# Editing a nanobody against ribosomal protein eS17

The target is eS17, a protein of the small ribosomal subunit, from Nitrososphaerota. The site spans its N-terminal helix, a loop further along the chain and the helical residues flanking that loop.

Target sequence: MDRIRRISQTLLQRYPDRFTTDFEKNKEVLSELTIISSKTLRNHIAGYITKTLKTGSEEKEVIEAEAQAVQ

Starting nanobody (VHH, 123 residues): QVQLQESGGGLVQAGGSLRLSCTASGRTSSIFAMGWFRQAPGKEREFVATVFLTDGSTDYADSVKGRFTISRDNAKNTVYLQMNSLKPEDTAVYYCAAEDLLRLNFDDDGYYWGQGTQVTVSS

Here is the predicted structure of the unmutated complex.
Amino acid sequence: MDRIRRISQTLLQRYPDRFTTDFEKNKEVLSELTIISSKTLRNHIAGYITKTLKTGSEEKEVIEAEAQAVQ
Amino acid sequence: QVQLQESGGGLVQAGGSLRLSCTASGRTSSIFAMGWFRQAPGKEREFVATVFLTDGSTDYADSVKGRFTISRDNAKNTVYLQMNSLKPEDTAVYYCAAEDLLRLNFDDDGYYWGQGTQVTVSS
Repeated sequence: MDRIRRISQTLLQRYPDRFTTDFEKNKEVLSELTIISSKTLRNHIAGYITKTLKTGSEEKEVIEAEAQAVQ
Repeated sequence: QVQLQESGGGLVQAGGSLRLSCTASGRTSSIFAMGWFRQAPGKEREFVATVFLTDGSTDYADSVKGRFTISRDNAKNTVYLQMNSLKPEDTAVYYCAAEDLLRLNFDDDGYYWGQGTQVTVSS
């Protein structure tokens, strides 16, 4: 497991309600929760978190739409 | 802020076993991974093993897979490295390392380091 994924999943587990699908907001949240000395590292972590939540959000919307349609 | 204390090093015959311990103290609530590196005379420090405190997953260098096992004590902040089937090429100073959400960086500066413990494997 690479370090970017590891750090990102730790943050999502510890702070599940602090991150969103908005990359710029996620960078701000990272600055509140962590001390990251490298801008490149921060951007990679924020990008990974954003992508993870976008994928999860899209899957949830499909599942809910299908559940509603089964009526 | 975080101090790491290793123990358990020593002299052992080839084929023997040792168990290293590392205890973290200080502000440990944001540590999310702990592990081991080693440095032999005249060589660069190399990764040995890590355990991730969030999900318990582990990773090992190819040179130690099947012989070394990293584990975490039920009491928080302590990790162990069980080293079996030791070879002379395992001779090195072994360093405990910790990763902390409040000290993230790409390089060695992104880790807290112990002072090291010597492991010597005689043939």

Every structure and outcome here is a computer prediction, not a bench measurement. Numbering is sequential along each chain, with no antibody scheme. Edits are always in the binder, and each mutant is built on and compared with the incumbent, the best design so far.

## 1. Position 29

S to D at position 29, in CDR1, is predicted to bind more weakly. S29 hydrogen-bonds to target R14 through its backbone, so an acid might seem a natural fit. The mutant has no reliable pose, however, leaving the cause unclear.

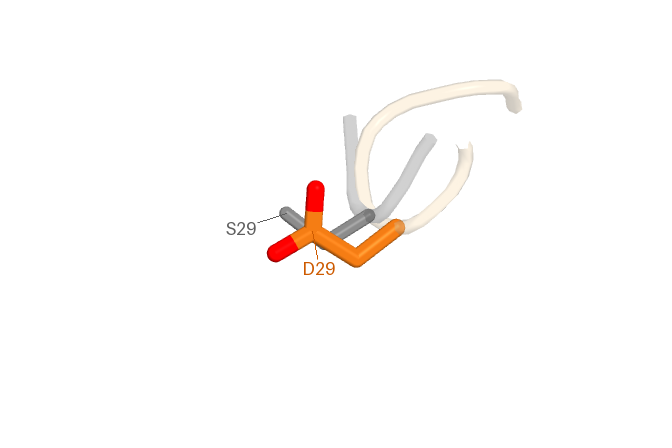
S29D, with no target residue near enough to draw; close-ups show old side chains in gray, new ones in orange and target residues in blue. These views use one predicted model apiece and draw its polar contacts as dashes; the text goes by what most predictions agree on, which may be fewer bonds.

## 2. Position 104

L to Y at position 104, in CDR3, comes out far behind in the prediction. L104 rests against target I7, T34 and I36 while pairing backbones with I35 and S37. The mutant cannot be placed confidently; this snug, largely hydrophobic spot probably suits leucine's size and shape.

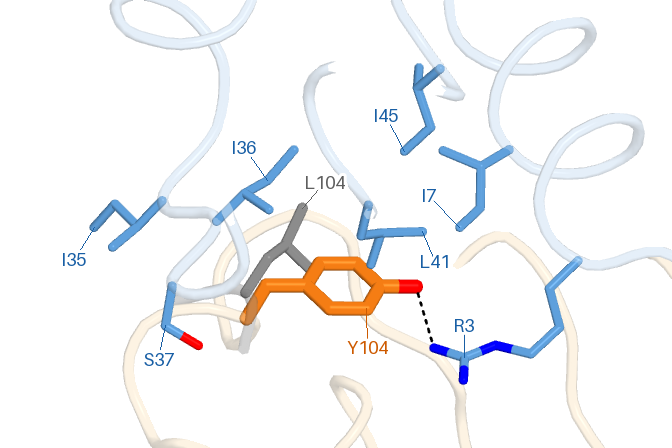
L104Y with target R3, I7, I35, I36, S37, L41 and I45.

## 3. Positions 101, 107 and 111

Together, L to T at position 101, D to Y at position 107 and Y to D at position 111 are expected to hurt badly. In CDR3, L101 contacts target L11, R14 and I35, D107 grazes R3, and Y111 lies against R3. Losing two sizeable packing groups could explain the uncertain pose, but no single edit can be blamed.

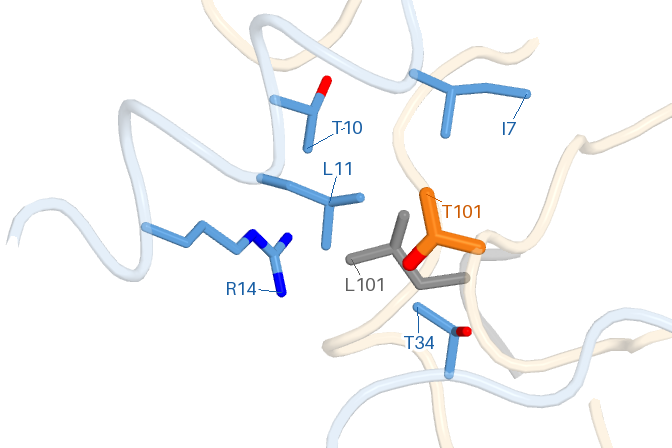
L101T, overlaid on the incumbent's pose, with target I7, T10, L11, R14 and T34.

## 4. Position 31

I to T at position 31, in CDR1, comes out behind in the prediction, with no dependable pose. I31 bonds to target R14 through its backbone, which threonine could also do, so the contacts do not explain the loss.

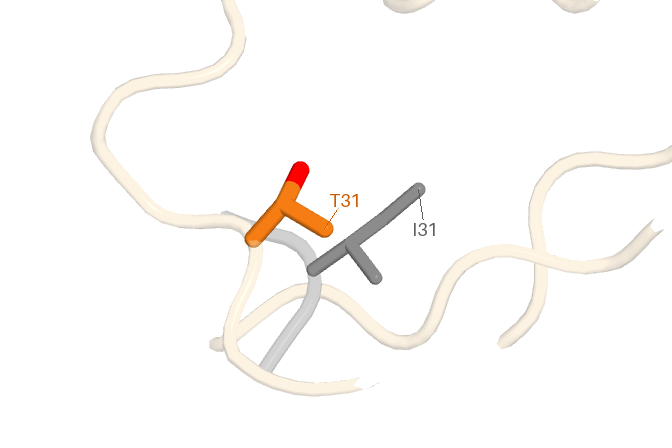
I31T, with no target residue close enough to draw.

## 5. Position 110

G to D at position 110 is expected to hurt. The backbone of G110, in CDR3, hydrogen-bonds to target R3. The mutant's placement is unresolved, but a side chain may crowd this spot or restrict a bend that glycine allows.

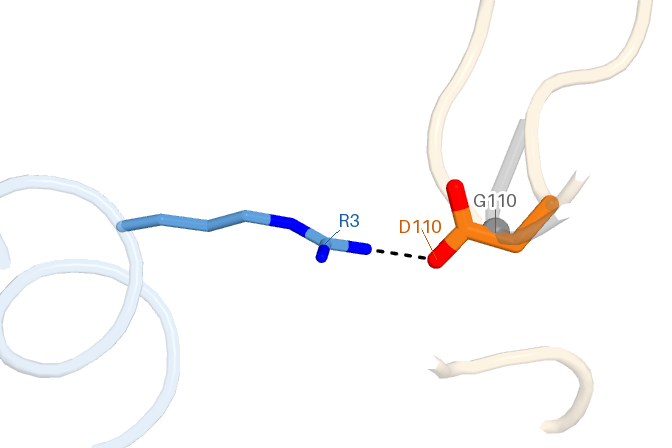
G110D beside target R3.

## 6. Position 101

With L to F at position 101, the nanobody is predicted to bind more weakly and finds no clear pose. L101 nestles against target L11 and R14 and pairs backbones with I35. Phenylalanine is also hydrophobic, which suggests that shape matters too.

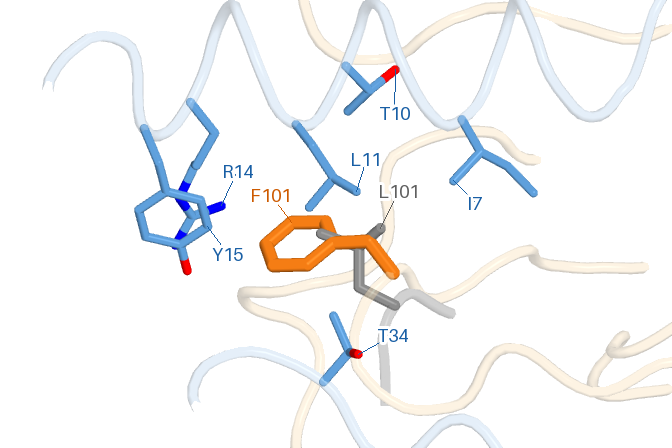
L101F among target I7, T10, L11, R14, Y15 and T34.

## 7. Positions 99, 101 and 111

Combining E to L at position 99, L to K at position 101 and Y to F at position 111 is predicted to weaken binding greatly. No trustworthy pose emerges. Leucine cannot make E99's salt bridges to target R3 and R6, lysine brings positive charge near target R14, and phenylalanine lacks Y111's hydroxyl. Any of these could contribute.

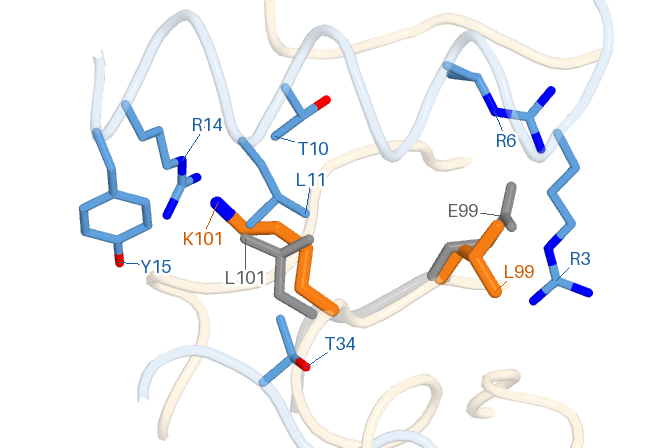
L101K and E99L, overlaid on the incumbent's pose, with target R3, R6, L11 and R14 among the neighbors.

## 8. Position 103

R to V at position 103, in CDR3, is expected to hurt. R103 only brushes target I35 and the mutant's pose is uncertain, so the contacts offer little explanation.

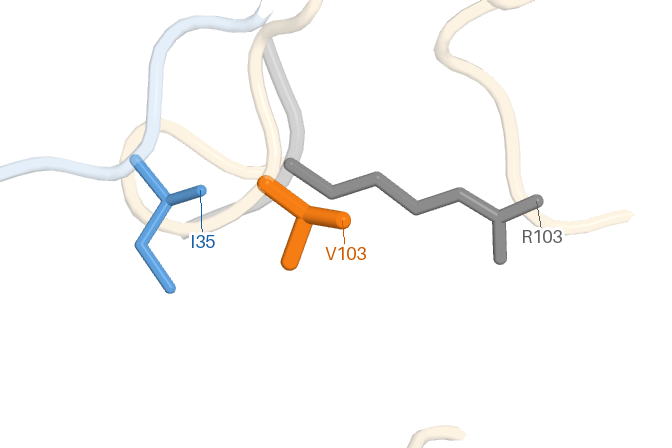
R103V, overlaid on the incumbent's pose, beside target I35.

## 9. Position 111

Y to H at position 111 comes out behind in the prediction. Tyrosine's ring lies against target R3, a common pairing with arginine. Histidine may be a poorer partner, though there is no firm pose to check.

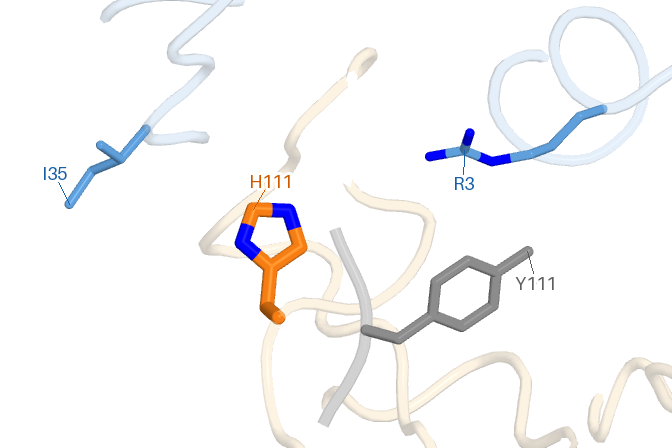
Y111H with target R3 and I35.

## 10. Position 30

S to R at position 30, in CDR1, is predicted to bind more weakly. S30 sits at the fringe of target R14. Repulsion between two arginines is plausible, but the mutant lacks a convincing pose.

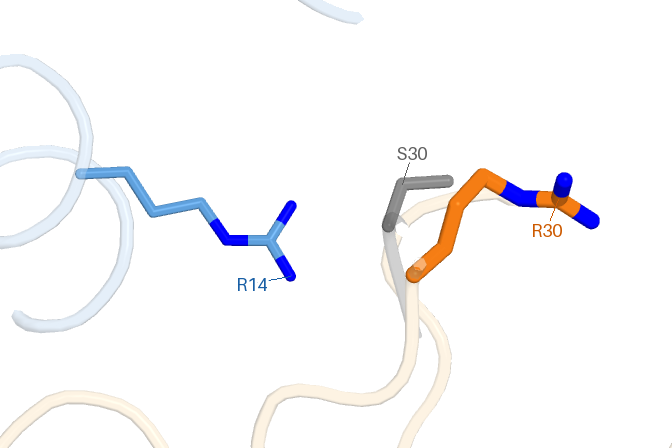
S30R near target R14.

## 11. Position 54

T to D at position 54, in CDR2, is predicted to bind more tightly. T54 only skims target T10 and Q13, whereas D54 packs against R14 and forms a salt bridge with it. That charge pair likely outweighs a lost contact between binder N105 and target S37. This mutant becomes the incumbent.

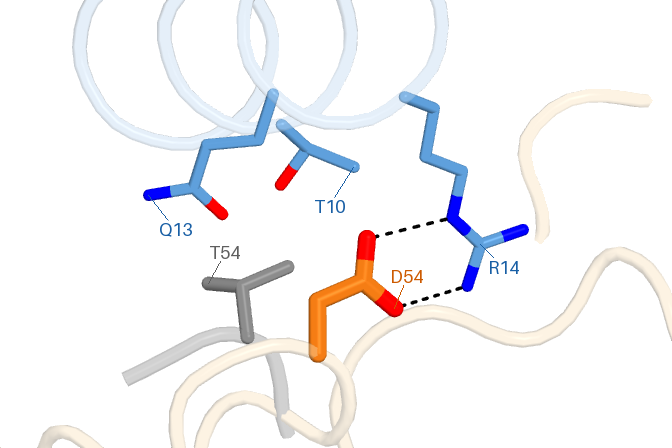
T54D with target T10, Q13 and R14.

## 12. Position 106

F to E at position 106, in CDR3, comes out far behind in the prediction, with no settled pose. F106 covers target S38, T40 and L41, and its backbone bonds to R3. In this background, nothing seems to make up for losing the ring. The incumbent keeps F106.

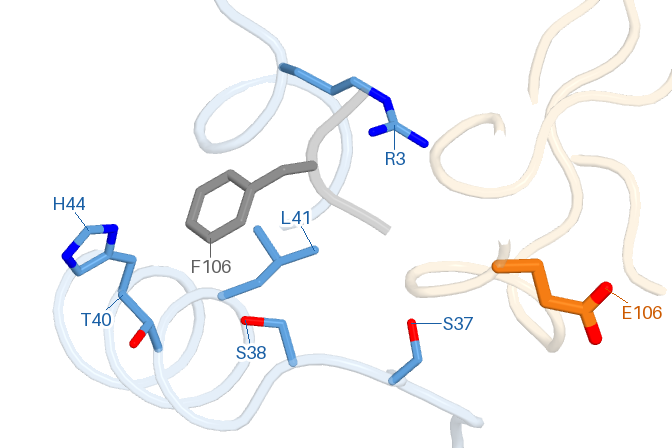
F106E, overlaid on the incumbent's pose, with target R3, S37, S38, T40, L41 and H44.

## 13. Position 52

F to N at position 52, in CDR2, is expected to help. Packing on target R6 gives way to a hydrogen bond with T10, suggesting that a small polar group suits this part of the helix. N52 joins D54 in the incumbent.

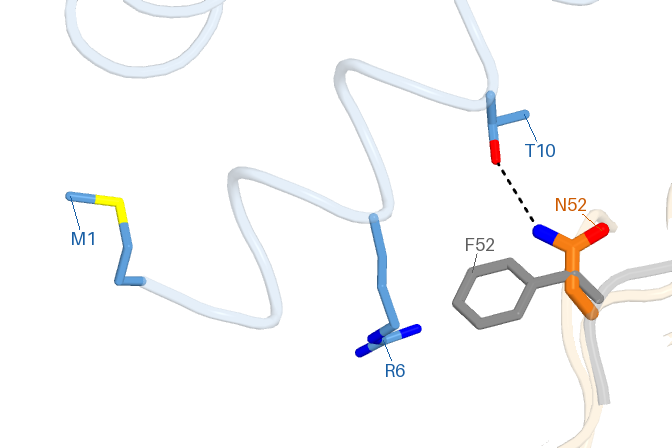
F52N with target M1, R6 and T10.

## 14. Positions 105, 106 and 108

N to S at position 105, F to E at position 106 and D to E at position 108 together come out ahead in the prediction. S105 keeps the backbone bond to target R3 without packing on S37. E106 leaves target T40 and L41 but touches and hydrogen-bonds to S38, while position 108 has no steady contact before or after. Binder L104 gains a bond to target S37, and binder G110 loses its bond to R3.

E106 fared poorly in mutant 12, so its effect apparently depends on context: the accompanying edits, N52 or both. No edit can take sole credit, and all three are carried forward.

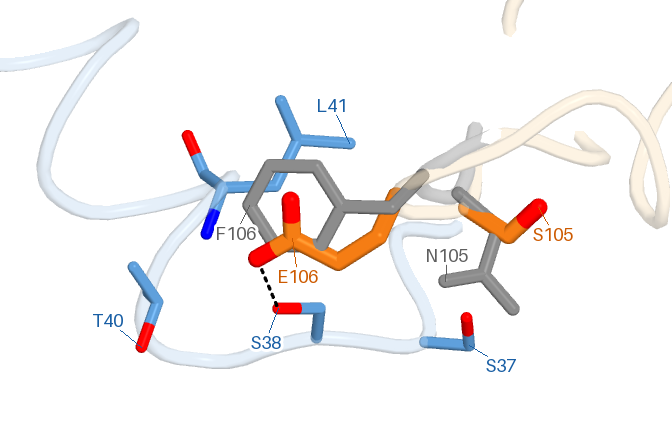
F106E and N105S with target S37, S38, T40 and L41.

## 15. Position 102

L to V at position 102, in CDR3, is predicted to bind much more weakly. L102 packs against target T34 and I35, while V102 makes backbone hydrogen bonds to them instead. Binder L101 loses its backbone pairing with I35 and picks up target T34 and R14, and binder Y111 loses a hydrogen bond to target R3. The shorter, β-branched residue seems to shift how the loops align.

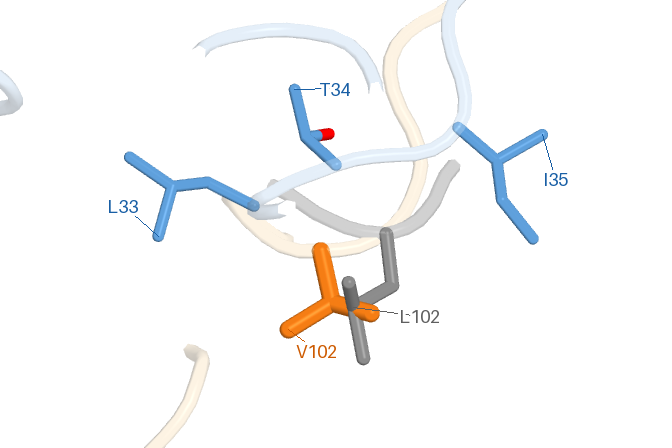
L102V with target L33, T34 and I35.

## 16. Positions 29, 54 and 104

S to Y at position 29, D to E at position 54 and L to Q at position 104 are jointly expected to hurt severely. The first two alter residues touching target R14, and the third puts a polar amide against target I7 and I36. With no credible pose, their effects cannot be separated.

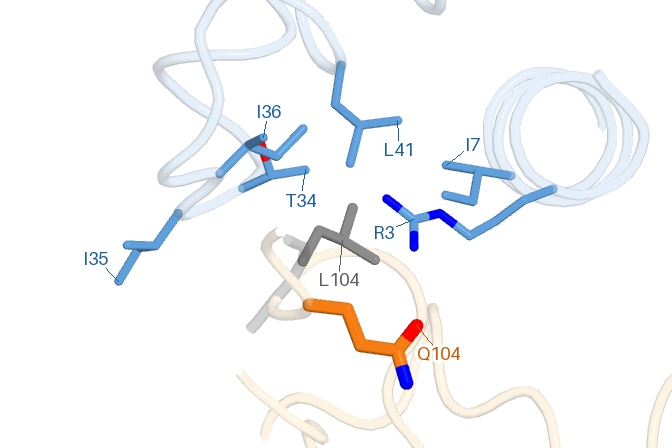
L104Q with target R3, I7, T34, I35, I36 and L41.

## 17. Position 105

S to D at position 105 comes out about level in the prediction. D105 keeps the backbone bond to target R3 and adds a hydrogen bond to S37, but binder Y111 loses its own to R3. The two may cancel, and the incumbent keeps S105.

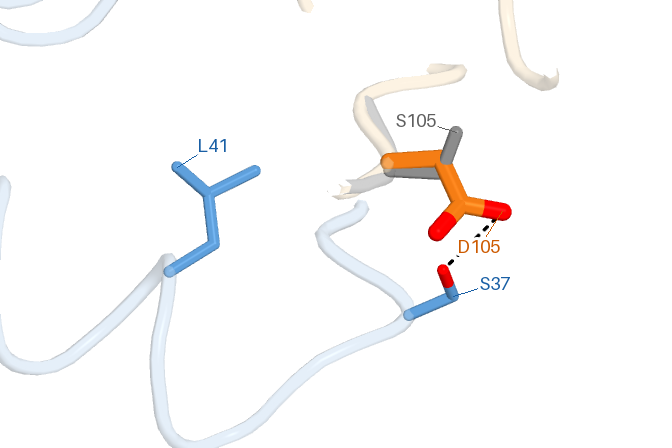
S105D with target S37 and L41.

## What this target wants

The overall best is mutant 14, carrying N52, D54, S105, E106 and E108. It is predicted to bind much more tightly than the start, with a moderately confident interface.

Final sequence: QVQLQESGGGLVQAGGSLRLSCTASGRTSSIFAMGWFRQAPGKEREFVATVNLDDGSTDYADSVKGRFTISRDNAKNTVYLQMNSLKPEDTAVYYCAAEDLLRLSEDEDGYYWGQGTQVTVSS

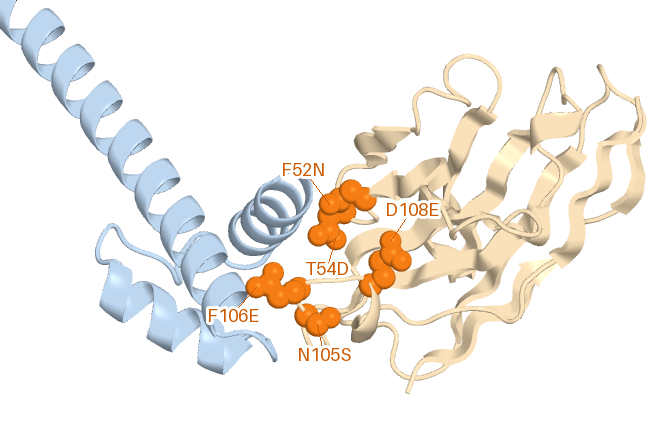
The final complex, with the target in pale blue, the binder in pale orange and changed side chains as orange spheres.

The predictions favor leucines at binder positions 101, 102 and 104, packing on target I7, L11 and T34 to I36, with backbone pairing to I35 and S37. Around that core, they favor well-placed acids: binder E99 for target R3 and R6, and binder D54 for target R14. Binder N52 supplies a small polar partner for target T10, and binder Y111 a hydrogen bond to R3. Position 105 accepts serine or aspartate, while E106 is favored only in its final context.

They disfavor replacing the leucines, even with other hydrophobic residues, and adding acids merely because an arginine is nearby, as positions 29 and 110 show. Binder S30, I31 and R103 also look best left alone, despite their modest contacts.